Shaping a minibinder against 5-hydroxybenzimidazole synthase

A surface that mixes hydrophobic side chains with charges of both signs is difficult to bind, because covering the former can strip water from the latter. The site on bacterial 5-hydroxybenzimidazole synthase posed this problem, with leucine, isoleucine and methionine lying among acidic and basic residues.

The target sequence was: MIEGPGHMALNEIAANMLLEKKLCHGAPFYVLGPIVTDIAPGYDHITSAIGGAIAASNGADFLCYVTPAEHLRLPDLDDMKEGIIAARIAAHAADIAKGIPGARDWDNQMSQARADVNFPRMIELAIDPEKALRYRESSRPECEDTCTMCGKMCPMKNMKKILNGEDLSII

The starting binder, a helical design of 84 residues, was: SREILRELEELAEEHPPDYGRAAELLQELIEAAPDDEEILIEAARAAAQALASGRQPGSPDAEDFDRLFDVVIELINELQRRRS

A model of the two together, with the target as the first chain:
Amino acid sequence: MIEGPGHMALNEIAANMLLEKKLCHGAPFYVLGPIVTDIAPGYDHITSAIGGAIAASNGADFLCYVTPAEHLRLPDLDDMKEGIIAARIAAHAADIAKGIPGARDWDNQMSQARADVNFPRMIELAIDPEKALRYRESSRPECEDTCTMCGKMCPMKNMKKILNGEDLSII
Amino acid sequence: SREILRELEELAEEHPPDYGRAAELLQELIEAAPDDEEILIEAARAAAQALASGRQPGSPDAEDFDRLFDVVIELINELQRRRS
């Protein structure tokens, strides 16, 4: 496998992409990163997302994703997810910067949800709704609002549903 | 099973991959082998490689890319829940 984790300062990326497109004669062109700084092992999904967004907005056709594990270990599931999310963010930001029709529709919906302070809608629109929900849930009052002044009846209610024929929740 | 996984892995090497077909194969594999975590992890890795190939908004490929992305993230989240 050809590995090309380019290291490149932000201000050099556009000229490099122009040169690479000429050398590829219009064929589809991958970038791996480029990584915009070398100081952040464990965070190269971020450093490559920064470089990748600039490269994609300047003519790179495809991005390879870089995980937090890059150059440190084989990626696990968590590492793959963070890499994919980072690359998707970079590609999406680049599409907006290039003026691709429809690229801002997702952001416009999210901006409306934020103006409305509509947390369920913001979570629904998030690139990773489960992560967004987890963060939101961690800020709730310690009392579970659905269970509780007392809390006592929620366990009984859930047990009764199970015993009575059950839509078993996987929760 | 392994045959669906191999087809997905081959598709992920194409440039550009057929994102709609990849999403179908991944969904089919999840239905065929929902408890085989080794196959499902390998499938997630192959689909992640396909997603790294980029996208073009406003075309059928863009809609299919977004569909594949959603399936992959849901699968990874489910596998993470199983491993807790």

All structures, and the effects of all edits, were inferred from computation rather than measured. Each mutant was made from, and compared with, the best design so far, called the template.

The model suggested that N77R with Q80M hindered recognition of the target. In binder helix 4, N77 had hydrogen-bonded to target K81, and Q80 to target D78. The mutant could not be placed reliably, so the cause remained unclear.

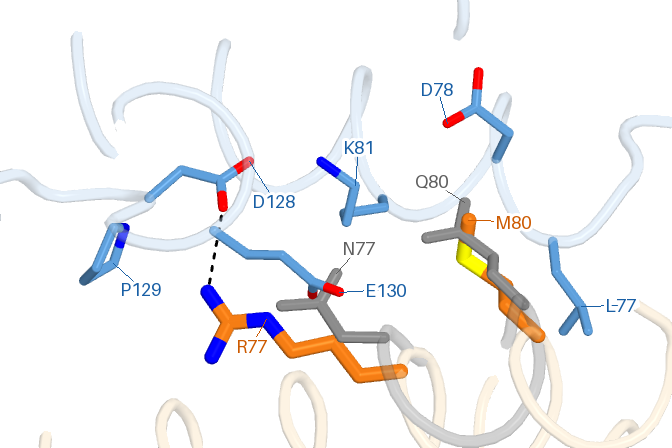
N77R and Q80M are shown with old side chains in gray, new ones in orange, and target residues including D78, K81 and E130 in blue. Dashes in these pictures mark polar contacts in a single prediction; the text counts only contacts that most of the models share.

The binder with the loop edits H15R and Q56H was predicted to outbind the template, and replaced it. Position 15 made no lasting contact before or after, whereas H56, unlike Q56, rested against target F62. Contact between the rings may have helped, although neither edit was tested alone.

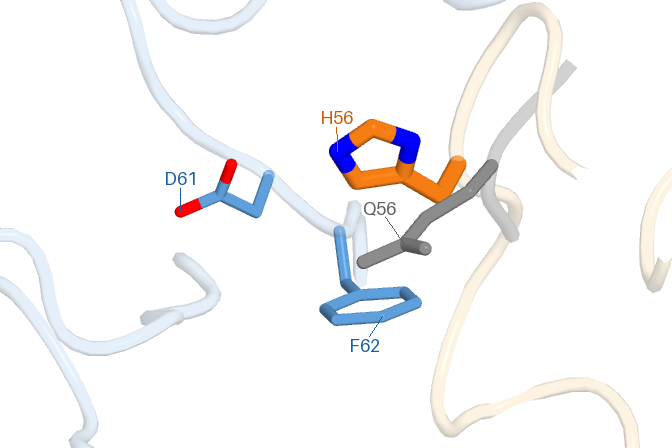
Q56H is shown near target D61 and F62, with the old binder superposed on the new pose.

I judged P57R with N77Y neutral for predicted binding, and neither was retained. Y77 lay against target K81, D128 and E130 and hydrogen-bonded to D128. However, R57 only grazed target D95 and I100, where the proline had packed, and binder R55 and H56 lost their partners, so gains and losses may have cancelled.

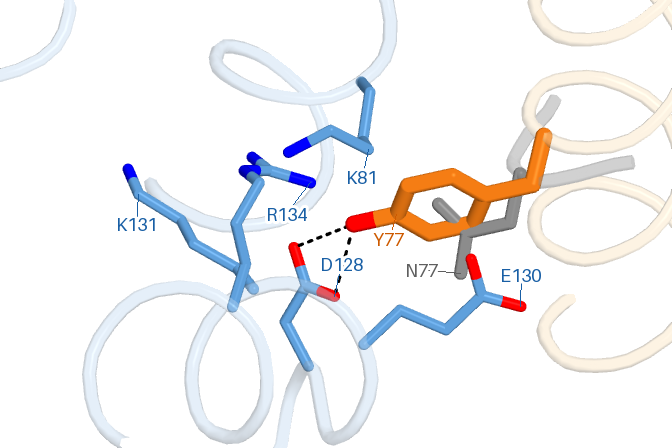
N77Y is shown among target K81, D128 and E130.

When edited by E13A, P57R and N77Y, the binder was predicted to bind about as strongly, leaving the template unchanged. Position 13, in helix 1, stayed out of the interface. Y77 repeated its contacts, while R57 now formed a salt bridge with target D61, suggesting that this arginine had no single preferred partner.

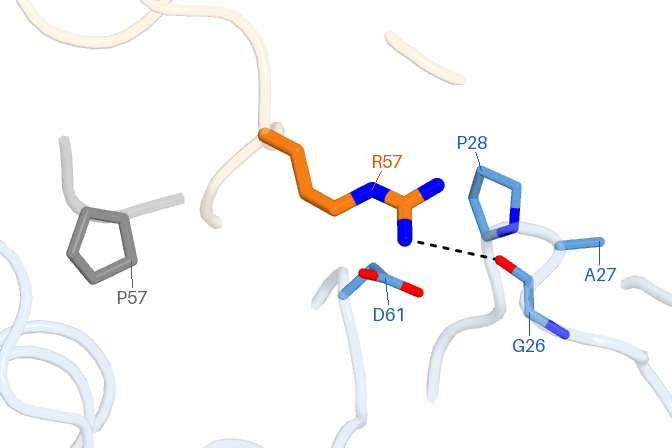
P57R is shown near target P28 and D61, with the old binder superposed on the new pose.

N77G with R83M was expected to lower affinity. Glycine gave up the hydrogen bond to target K81, and M83, at a previously unengaged position, only brushed target L77. Glycine also tends to destabilize helices, which may have contributed.

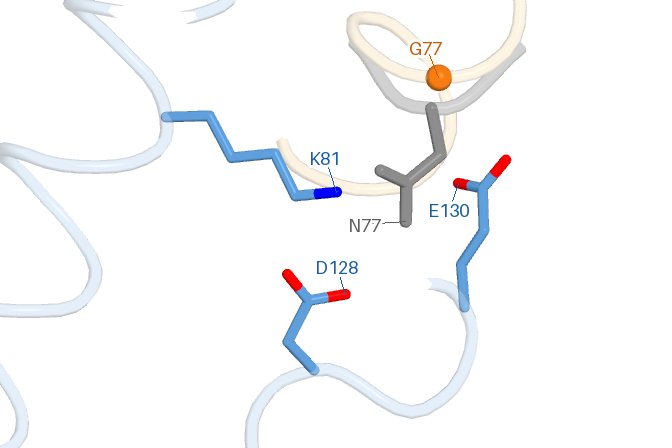
N77G is shown beside target K81, D128 and E130.

The model suggested that R55F, F69E and R83K together had little effect on recognition, and the template stood. Binder position 55 exchanged a salt bridge with target D95 for contact with F62. In helix 4, E69 lost the phenylalanine's contacts with target I85 and I127 but took over the salt bridge to target R88 from binder D66, a possible compensation. Position 83 remained unengaged.

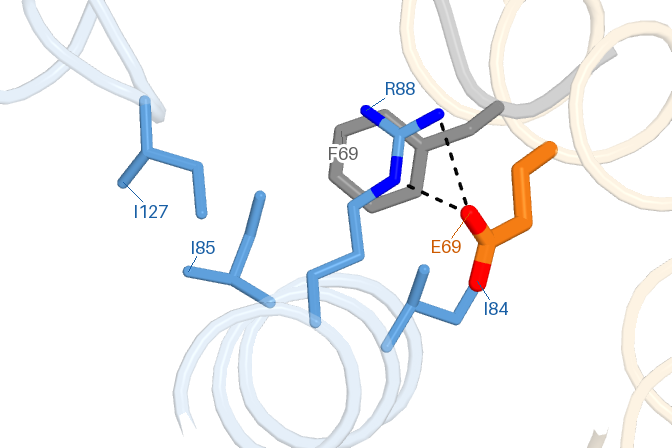
F69E is shown with target I84, I85, R88 and I127.

The binder with A52G, P57R and R83Q was predicted to outbind the template, and all three edits were carried forward. Near the end of helix 3, A52 had rested on target Y65. Glycine touched it only lightly, but neighbouring binder S53 gained a backbone hydrogen bond to target L63, so removing the methyl group may have eased the approach to that strand. R57 reached target G102 and A103, binder H56 switched from target F62 to a hydrogen bond with D95, and Q83 skimmed target L77. The contributions could not be separated.

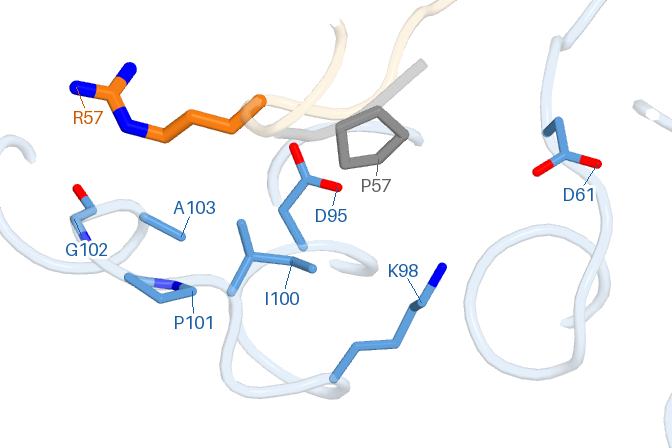
P57R is shown near target D95, I100, G102 and A103.

I counted R15T with L79Q as a loss for predicted binding. In the new template, binder R15 lay against target M1 and Y30 and paired with E3, whereas threonine kept only M1. Q79 still met target L77, but offered it a polar amide in place of leucine. Either edit could have mattered, and the pose also shifted, losing the backbone bond to target L63.

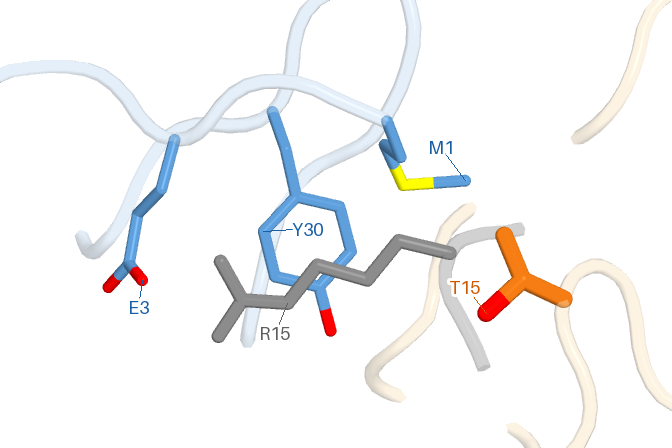
R15T is shown with target M1, E3 and Y30.

When edited by I73L and N77Y, the binder was predicted to bind more strongly, and became the template. In a shifted pose, binder position 73 moved from target I84 and I85 to K81, while binder F69 picked up I85. Y77 replaced the asparagine's hydrogen bonds to target K81 and E130 with one to D128, and lay against all three. Since earlier mutants containing Y77 had been neutral, the gain may have depended on L73 or on the altered background.

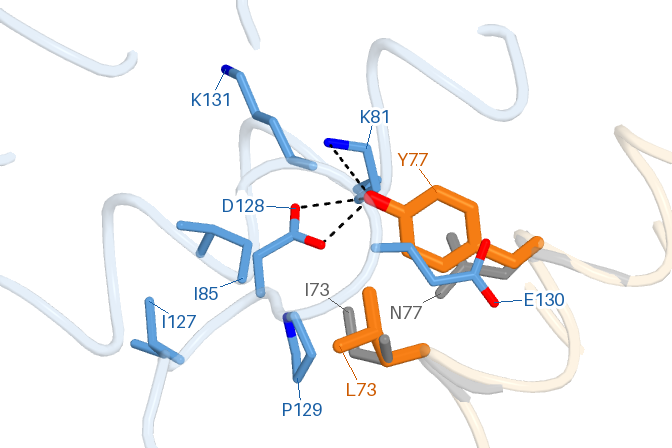
I73L and N77Y are shown among target K81, I85, D128 and E130.

Q49L with L73F was expected to lower affinity sharply. Binder position 49, in helix 3, scarcely met target Y65 in either form. F73 added contacts with target I85 and D128, but binder F69 lost target I85 and binder F65 lost target R88. The larger ring may have crowded helix 4 out of its fit.

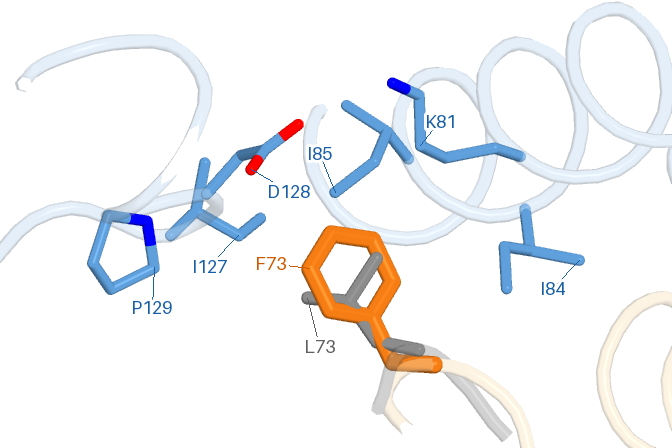
L73F is shown with target K81, I85 and D128.

The model suggested that D66E with Q80V hindered recognition. Both helix 4 positions kept their partners, E66 pairing with target R88 and V80 touching target L77. The cost was possibly indirect, as binder F65 left R88 and binder R81 lost its salt bridge with target E130.

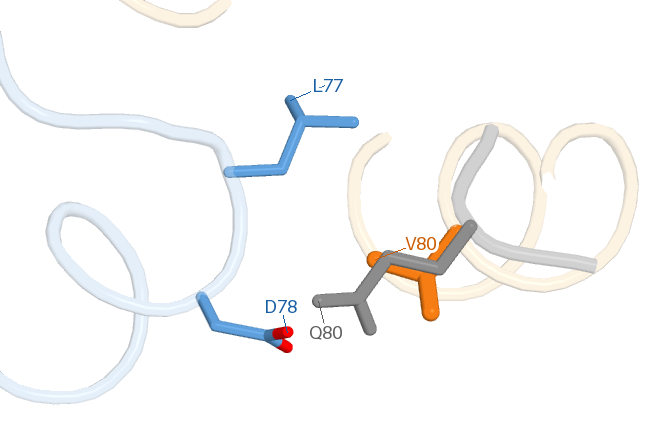
Q80V is shown beside target L77 and D78.

The binder with A23I, V71Q and Q80K roughly matched the template in predicted affinity and was not adopted. Positions 23 and 71 stayed outside the interface. K80 kept the contact with target L77 and added a salt bridge to D78, perhaps worth little because charges must shed water to pair.

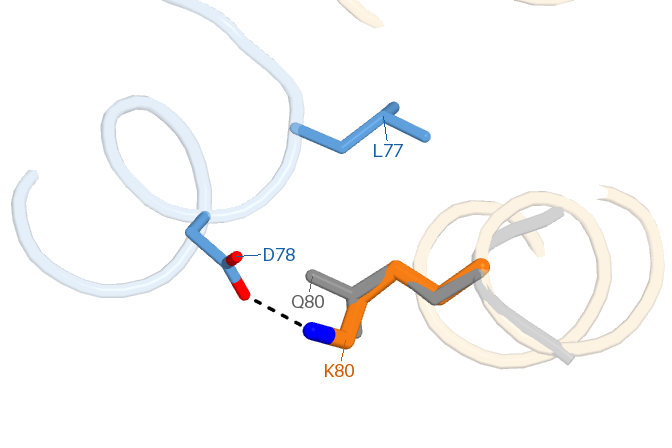
Q80K is shown beside target L77 and D78.

I judged F69D with Y77Q detrimental to predicted binding. D69 paired with target R88 but abandoned I84 and I85, and Q77 hardly reached the tyrosine's partners. Unlike the tolerated E69, the aspartate retained no hydrophobic partner, although losing either aromatic ring could have explained the decline.

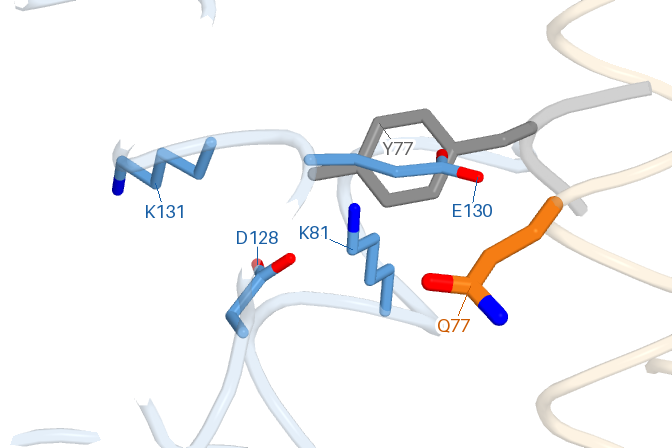
Y77Q is shown among target K81, D128 and E130.

When edited by R55A and R57Q, the binder was predicted to bind about as strongly, and the template was kept. A55 touched target F62 in place of the salt bridge with D95, and Q57 lost a faint contact with target I100. Both loop arginines therefore appeared dispensable.

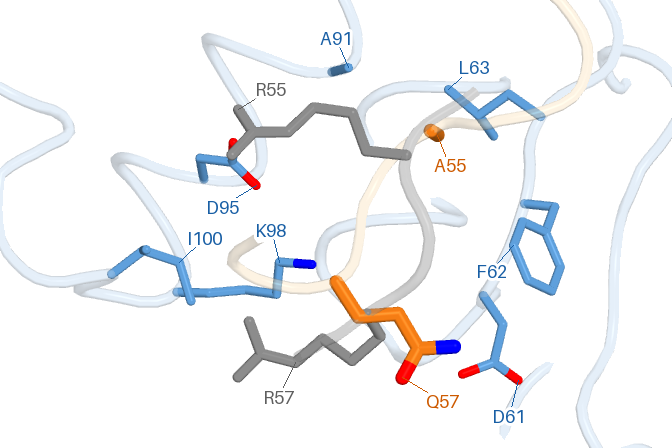
R55A and R57Q are shown near target F62, D95 and I100.

S53Q, R57P and Y77D together were expected to lower affinity greatly. Q53 met target Y30 but lost the backbone bond to L63, and P57 settled on target K98. D77 paired with target K81, yet forfeited the bond to D128 and sat close to E130, where repulsion between like charges plausibly added to the loss.

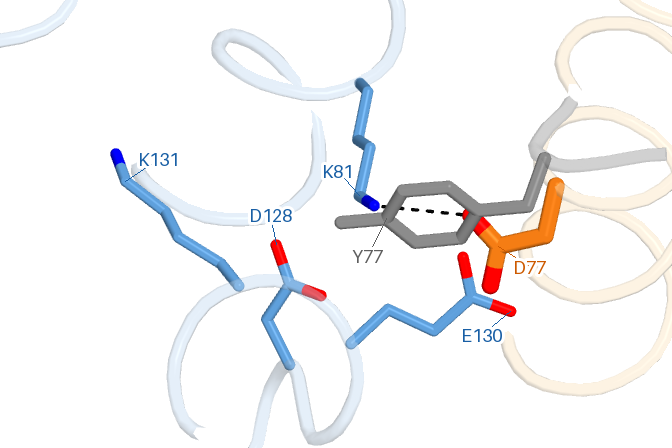
Y77D is shown among target K81, D128 and E130.

The model suggested that R55Y with D66F hindered recognition. Y55 lay on target F62 and F66 on target R88, replacing salt bridges with D95 and R88 respectively, and binder F65 lost its contact. Because position 55 had tolerated phenylalanine and alanine, D66F was the likelier cause.

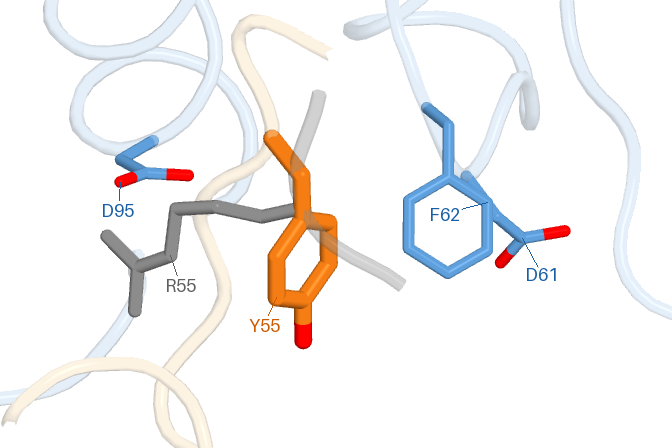
R55Y is shown with target D61, F62 and D95.

The best design carried H15R, A52G, Q56H, P57R, I73L, N77Y and R83Q. It was predicted to bind far better than the start, through a confidently modelled interface.

Its sequence was: SREILRELEELAEERPPDYGRAAELLQELIEAAPDDEEILIEAARAAAQALGSGRHRGSPDAEDFDRLFDVVLELIYELQRRQS

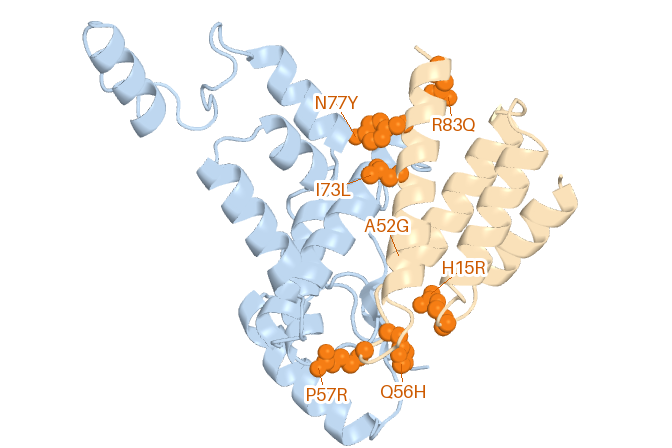
The final complex is shown with the target in pale blue, the binder in pale orange, and side chains that differ from the start as orange spheres.

Overall, the predictions favored a hydrophobic centre, with binder I41, L51, F69, L73, I76 and L79 covering target L77, M80, K81, I84 and I85. Beside it, the backbone of binder G52, S53 and G54 hydrogen-bonded to target residues 63 to 65, and tyrosine at binder position 77 supplied both packing and a bond to target D128. Complementary charges completed the interface, with binder R15, D66 and R81 meeting target E3, R88 and E130 respectively. Binder positions 55 and 57 were more permissive.

Although edits always came in groups, the predictions argued against glycine or aspartate at binder position 77, a bulky ring at 73, and leaving target R88 without an acidic partner. They also favored preserving the contact of binder F65 with that arginine, whose loss repeatedly accompanied weaker predicted binding.